# Substitutions in a nanobody against an HPt domain-containing protein

The target is an HPt domain-containing protein from a Rhodospirillaceae bacterium.

Target sequence: MWSSGRLEMDKITMANDPQDLSQKLAHLQAKYIAQFESRFDNITAALELLQGQNSLEDKAEGLKTLEYLTHKLAGSGATYGFPEITLAAKKIERACLQIKKTGQTLSTKDYDQLVLLVQDLAEAKPEN

Starting nanobody, numbered sequentially along the chain: QVQLQESGGGLEQAGDSLRLSCAASGLTLSLYVMGWFRQAPGKEREFVAYIILFINSTYYTNSVKGRFTISRDNAKNTVYLQMNSLKPEDTAVYYCARVRNLRLVDILEGADYWGQGTQVTVSS

In silico complex, binder last:
Amino acid sequence: MWSSGRLEMDKITMANDPQDLSQKLAHLQAKYIAQFESRFDNITAALELLQGQNSLEDKAEGLKTLEYLTHKLAGSGATYGFPEITLAAKKIERACLQIKKTGQTLSTKDYDQLVLLVQDLAEAKPEN
Amino acid sequence: QVQLQESGGGLEQAGDSLRLSCAASGLTLSLYVMGWFRQAPGKEREFVAYIILFINSTYYTNSVKGRFTISRDNAKNTVYLQMNSLKPEDTAVYYCARVRNLRLVDILEGADYWGQGTQVTVSS
């Protein structure tokens, strides 16, 4: 799903014309943001597995998936010039790791925290 | 830039139904938690219901459970409050807002983008 943003950024920095570099960077940033909705949908699907009516197995899978997706998102946001996305995704990832370390069943407080952190991630998206 | 506009209020009789709308501009509601609140004359603003739009989960204060239903239309960027079996005690100005705290003791704190409100009056 995610391509190597570093390689594409390296190609941009090798261009001869500064105006051309700026346009190519803007295009890559626009593509990254256009893909954000699909990435956010995957994150919300993982969050849905954490709802109280679901099995312990589904909740464990949801937590694992949420941690993985937000780790990947955090690793790419700053590279494309969106540090707010990286920061918001890191908070979700850290919360998932802390919940996993306790070894306890996901509490209502834990779920509420994750819901609000996912809302913060949605807000970190630049306005179109 | 962000505007929430409540509408649909009016004068109703006890037992009647009414549907409120909260239309948004400058904010894509499907990405957020949205809430309905109300303020009766001489009373503090109180929580009524919220919807977590990105996972379609809802929560209601006890006094409205079974009578009120919060819903949405993403294409119209609008959240609704369907109010059935209205009581005089439901008389209030109704507001919508984005929710930033899910604990009921804190739910008014940090709520933002408050609309101007719509008056609902229920006579016996």
């Amino acid at each position: 799903m995610w391509s190597s943003g570093r390689l594409e950024m390296d190609k941009i920095t090798m261009a001869n014309d500064p105006q051309d570099l700026s346009q190519k960077l803007a295009h890559l940033q626009a593509k990254y943001i256009a893909q954000f909705e699909s990435r956010f949908d995957n994150i919300t699907a993982a969050l849905e597995l954490l709802q109280g009516q679901n099995s312990l197995e589904d909740k464990a899978e949801g937590l694992k998936t949420l941690e993985y997706l937000t780790h990947k998102l955090a690793g790419s946001g700053a590279t494309y010039g969106f540090p707010e996305i990286t920061l918001a995704a890191k908070k979700i990832e850290r919360a998932c790791l802390q919940i996993k370390k306790t070894g306890q069943t996901l509490s209502t407080k834990d779920y509420d925290q994750l819901v609000l952190l996912v809302q913060d991630l949605a807000e970190a998206k630049p306005e179109n | 830039q962000v505007q929430l506009q409540e509408s649909g209020g009016g004068l109703e009789q006890a037992g009647d139904s009414l549907r409120l709308s909260c239309a948004a501009s400058g904010l894509t509601l499907s990405l957020y938690v949205m809430g309905w609140f109300r303020q009766a004359p001489g009373k503090e603003r109180e929580f009524v219901a919220y919807i977590i739009l990105f996972i379609n989960s809802t929560y209601y204060t006890n006094s409205v459970k079974g009578r009120f239903t919060i819903s949405r239309d993403n294409a119209k960027n609008t959240v609704y409050l369907q109010m059935n079996s209205l009581k005089p005690e439901d008389t209030a100005v109704y507001y919508c807002a984005r929710v930033r705290n899910l604990r009921l003791v804190d739910i008014l704190e940090g709520a933002d983008y408050w609309g101007q409100g719509t008056q609902v009056t229920v006579s016996s």

All structures and effects described here come from computational predictions of the binding interface, not from measurements.

Step 1. Problem: With the starting nanobody as the incumbent, or best design so far, what does V33S/F54H do? Solution: Predicted affinity falls sharply, so the incumbent stays. In CDR1, V33 rests against target Q119 and hydrogen-bonds to it through the backbone. In CDR2, F54 covers a largely nonpolar helical patch of target T44, L47, V115, V118 and Q119. Both replacements are more polar and may suit these surfaces poorly, but the variant cannot be placed reliably and their effects cannot be separated.

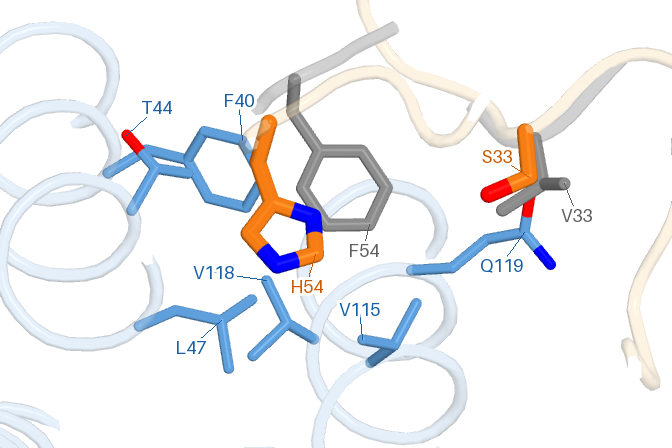
V33S/F54H laid onto the incumbent's pose near target F40, L47, V115 and Q119, with old side chains gray, new ones orange and target residues blue. The close-ups each come from a single predicted structure, whose polar contacts are dashed; the text counts only contacts that most of the models share.

Step 2. Problem: How does V33T fare alone? Solution: It is expected to reduce affinity greatly and is dropped. Threonine keeps valine's shape and could still offer a backbone hydrogen bond to target Q119, yet no dependable binding geometry emerges. Exchanging a methyl for a hydroxyl probably costs nonpolar packing, against the target or within the nanobody.

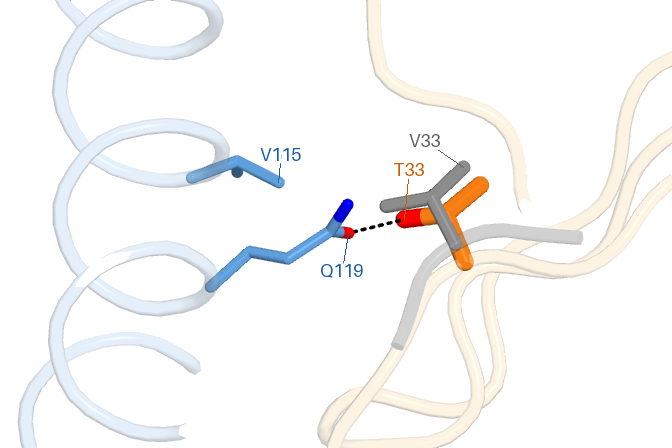
V33T beside target V115 and Q119.

Step 3. Problem: What follows from R100H in CDR3? Solution: The substitution is predicted to be deleterious, and arginine stays. R100 forms a salt bridge with target E123. Histidine is shorter and mostly uncharged, so it probably cannot maintain that pairing, though the variant's placement is too uncertain to confirm this.

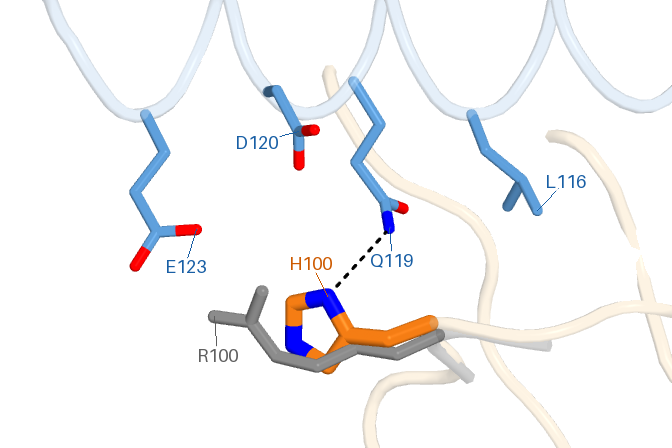
R100H with target L116, Q119, D120 and E123.

Step 4. Problem: What is the effect of F54L? Solution: A large drop in affinity is predicted, leaving the incumbent in place. Leucine is still hydrophobic, but the model no longer settles on a trustworthy complex. The broad phenyl ring may be needed to span the patch from target T44 and L47 across to V115 and V118.

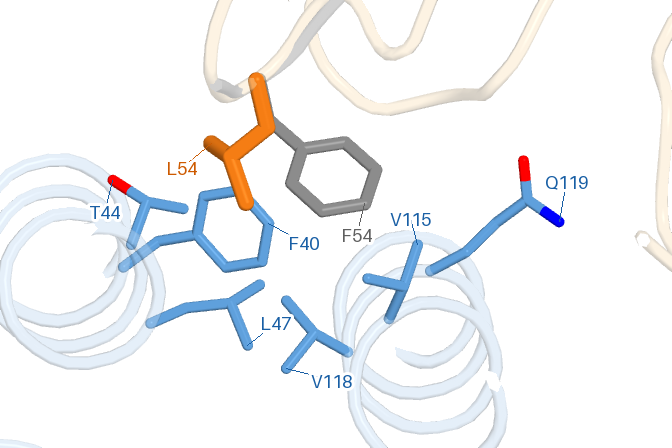
F54L laid onto the incumbent's pose among target T44, L47, V115 and V118.

Step 5. Problem: How does L31P in CDR1 compare with the incumbent? Solution: It is predicted to be neutral and is not adopted. Proline touches target F40 and A122 just as leucine does, suggesting that this position accepts different shapes. Elsewhere, nanobody R100 gains a salt bridge with target D120, while nanobody I55 loses contact with target L47.

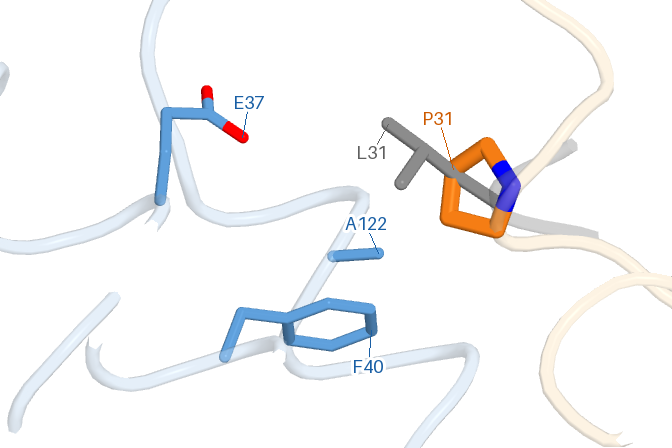
L31P near target E37, F40 and A122.

Step 6. Problem: What happens with Y32V/R98A, in CDR1 and CDR3? Solution: Predicted affinity drops steeply, and both original residues remain. Y32 lies against target Q119, and R98 forms a salt bridge with target E123. The pair removes an aromatic surface and a positive charge, and the resulting complex is poorly defined. Either loss could be responsible.

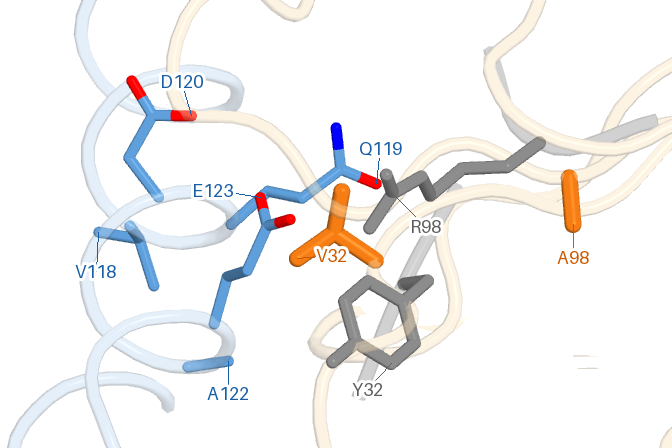
Y32V/R98A laid onto the incumbent's pose beside target Q119, A122 and E123.

Step 7. Problem: What does R100W do? Solution: It is predicted to be strongly deleterious and is discarded. Tryptophan cannot replace the salt bridge to target E123, and no reliable pose is found. Together with R100H, this suggests that a flexible, positive side chain suits this acidic area better than a ring.

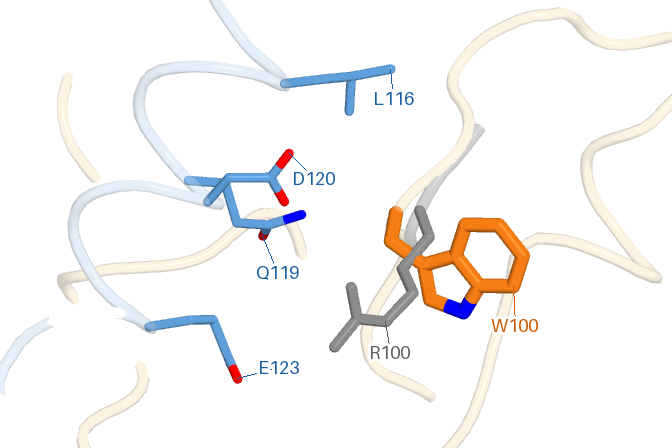
R100W with target L116, Q119, D120 and E123.

Step 8. Problem: How does the CDR2 pair F54Y/I55Y fare? Solution: It is expected to reduce affinity substantially, so the incumbent holds. I55 contacts target T44, L47 and E48, beside the patch under nanobody F54. The tyrosines add bulk and hydroxyl groups that may crowd this surface, but the variant's position is uncertain and neither substitution is isolated.

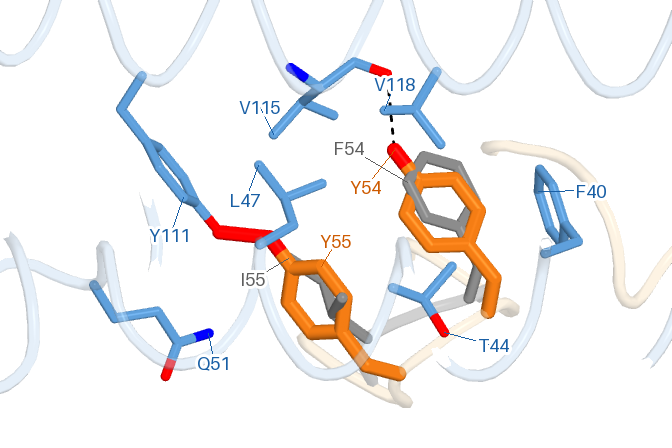
F54Y/I55Y near target T44, L47, Q51, Y111 and V115.

Step 9. Problem: What comes of F54L/L102P? Solution: Predicted affinity falls far below the incumbent's, and the pair is dropped. In CDR3, L102 sits against target D112, V115 and L116. Proline could shorten that reach and constrain the loop, but there is no credible complex to inspect. Because F54L alone already causes a large predicted loss, this step says little about L102P.

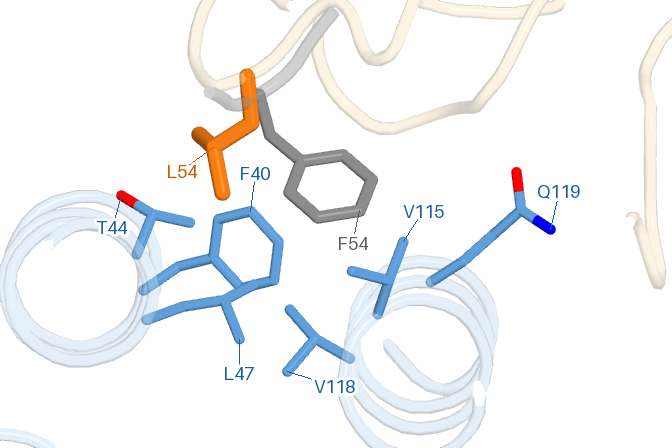
F54L from this pair, laid onto the incumbent's pose near target T44, L47, V115 and V118.

Step 10. Problem: What is the result of V33I/L102G? Solution: The combination is predicted to be highly deleterious and is not kept. Isoleucine adds bulk next to target Q119, while glycine removes the side chain that meets target D112, V115 and L116. Crowding, lost packing or both might explain why the nanobody's placement becomes unreliable.

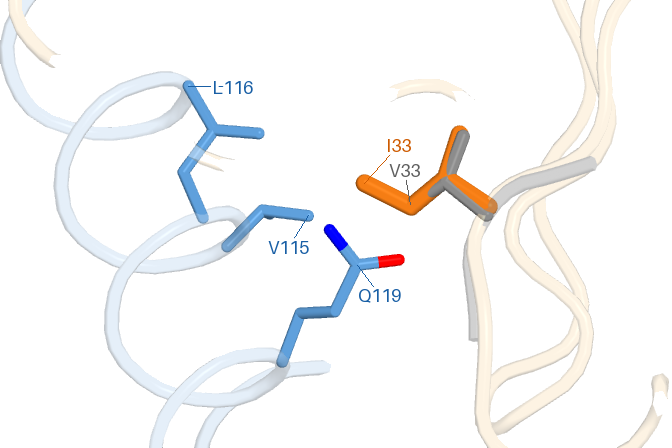
V33I from this pair, beside target V115, L116 and Q119.

Step 11. Problem: How does I52N in CDR2 affect the design? Solution: Affinity is expected to fall greatly, so isoleucine stays. I52 meets target V115, which nanobody F54 and L102 also touch. A polar amide is probably a poor partner within this hydrophobic cluster, and the model yields no convincing arrangement for it.

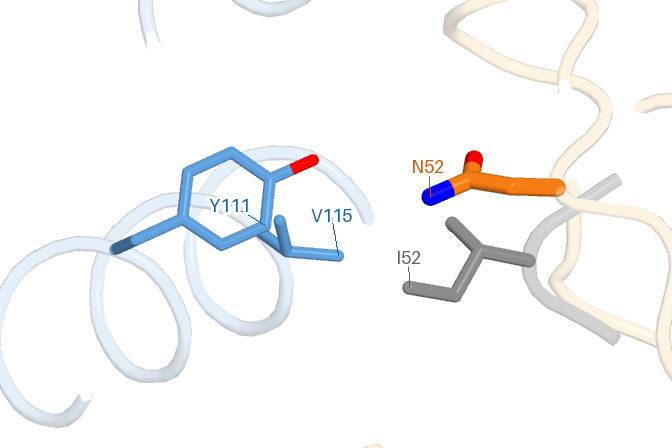
I52N near target Y111 and V115.

Step 12. Problem: What does N101S in CDR3 do? Solution: Predicted affinity rises, and the variant becomes the incumbent. Asparagine and serine both only graze target L116, and elsewhere nanobody I55 loses its contact with target L47. The contacts do not explain the gain, although the smaller side chain might help the loop settle.

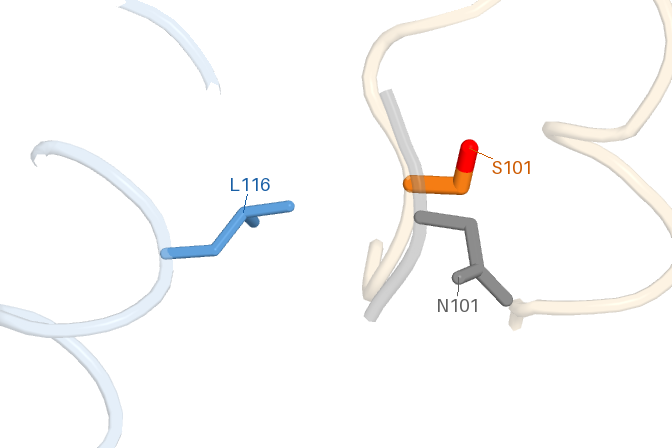
N101S beside target L116.

Step 13. Problem: With S101 in place, what is the effect of S57P/R98E? Solution: The pair is expected to reduce affinity severely, and the incumbent is unchanged. S57 in CDR2 only brushes target Q51, whereas R98 lies against target Q119 and pairs with E123. Glutamate at 98 would plausibly repel target E123, but proline could also distort CDR2. With no secure pose and no single variant, the cause stays open.

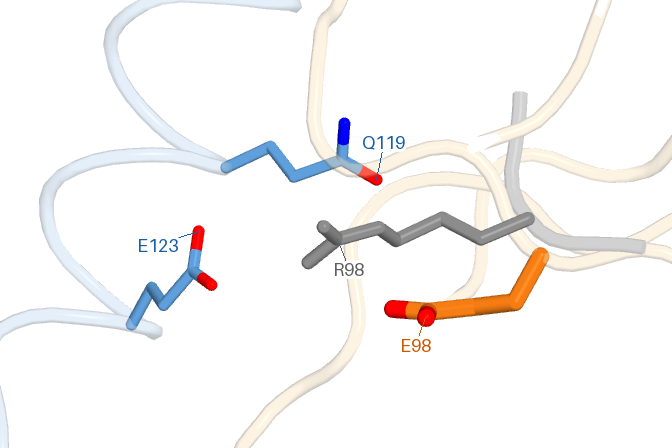
R98E from this pair, laid onto the incumbent's pose near target Q119 and E123.

Step 14. Problem: How does L102Y fare? Solution: A large loss of affinity is predicted, so leucine is retained. In the incumbent, L102 nestles against target D112 and V115. Tyrosine's longer, rigid side chain may not fit that space, though the variant's geometry is too doubtful to show a clash.

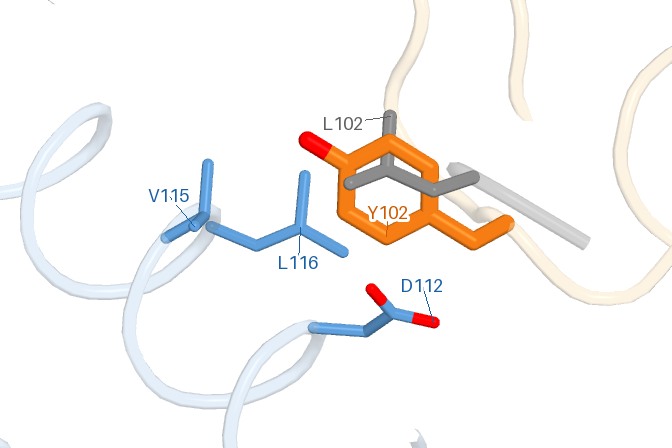
L102Y with target D112, V115 and L116.

Step 15. Problem: What follows from L31S/I55L? Solution: The pair is predicted to be beneficial and joins N101S in the new incumbent. S31 keeps the contact with target F40 but gives up A122. At nanobody position 55, isoleucine touches target T44 and E48, whereas leucine touches L47 and E48. Leucine's different branching may fit better against target L47, but neither substitution can be credited alone.

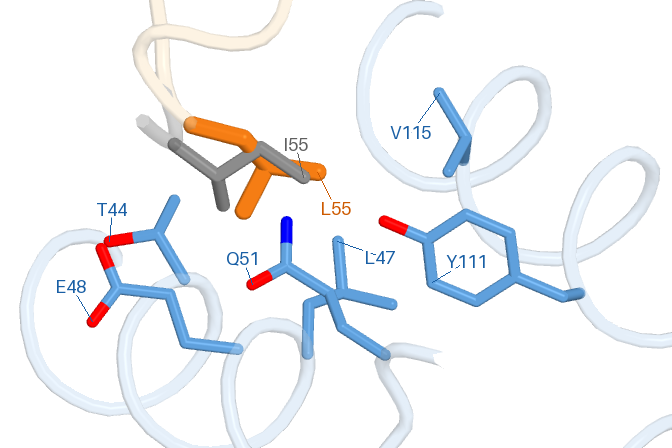
I55L from this pair, near target T44, L47, E48 and Q51.

Step 16. Problem: What does S31H do to this incumbent? Solution: It is expected to enhance affinity and is adopted. Serine touches only target F40, while histidine keeps that contact, regains target A122 and hydrogen-bonds to target E37. The gain probably comes from a ring that can both lie against nonpolar neighbors and reach a nearby carboxylate.

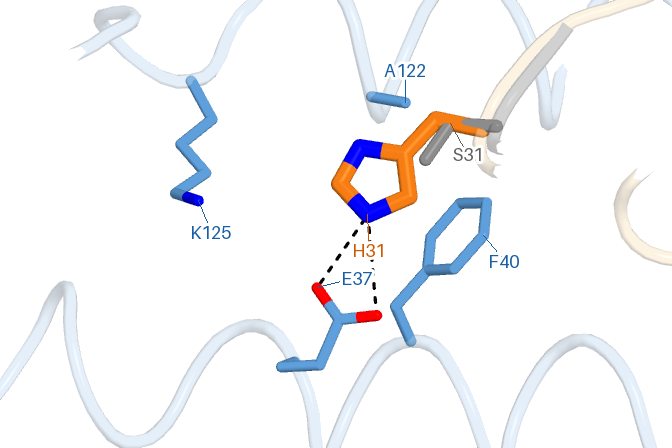
S31H with target E37, F40, A122 and K125.

The best design overall carries L31H/I55L/N101S. Its predicted affinity is far above that of the starting nanobody, and its interface is modelled with confidence.

Final sequence: QVQLQESGGGLEQAGDSLRLSCAASGLTLSHYVMGWFRQAPGKEREFVAYIILFLNSTYYTNSVKGRFTISRDNAKNTVYLQMNSLKPEDTAVYYCARVRSLRLVDILEGADYWGQGTQVTVSS

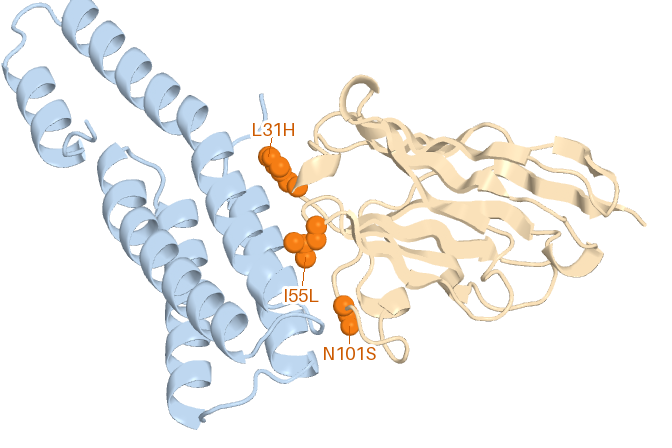
The whole final complex, with the target pale blue, the nanobody pale orange and the side chains that differ from the start as orange spheres.

For this target, the predictions favor a hydrophobic cluster over the helical surface around its L47 and V115. Nanobody F54 is central, reaching target F40, T44, L47, V115, V118 and Q119 in the final model, with I52, L55 and L102 supplying aliphatic contacts around it. Target Q119 is a second anchor, hydrogen-bonded to the backbones of nanobody V33 and V99 and flanked by Y32 and R98.

At the acidic edges, the predictions favor histidine at nanobody position 31, reaching target E37, and arginine at 98, paired with target E123, although position 98 is only ever changed alongside another. Arginine also outperforms histidine and tryptophan at 100, even though its salt bridge is not among the final contacts. Serine is preferred to asparagine at 101, for reasons the contacts leave unclear.

The predictions argue against polar replacements at nanobody positions 33 and 52, leucine in place of the ring at 54, and tyrosine at 102. They favor keeping these central residues and making changes around the rim, where position 31 accepts several kinds of side chain.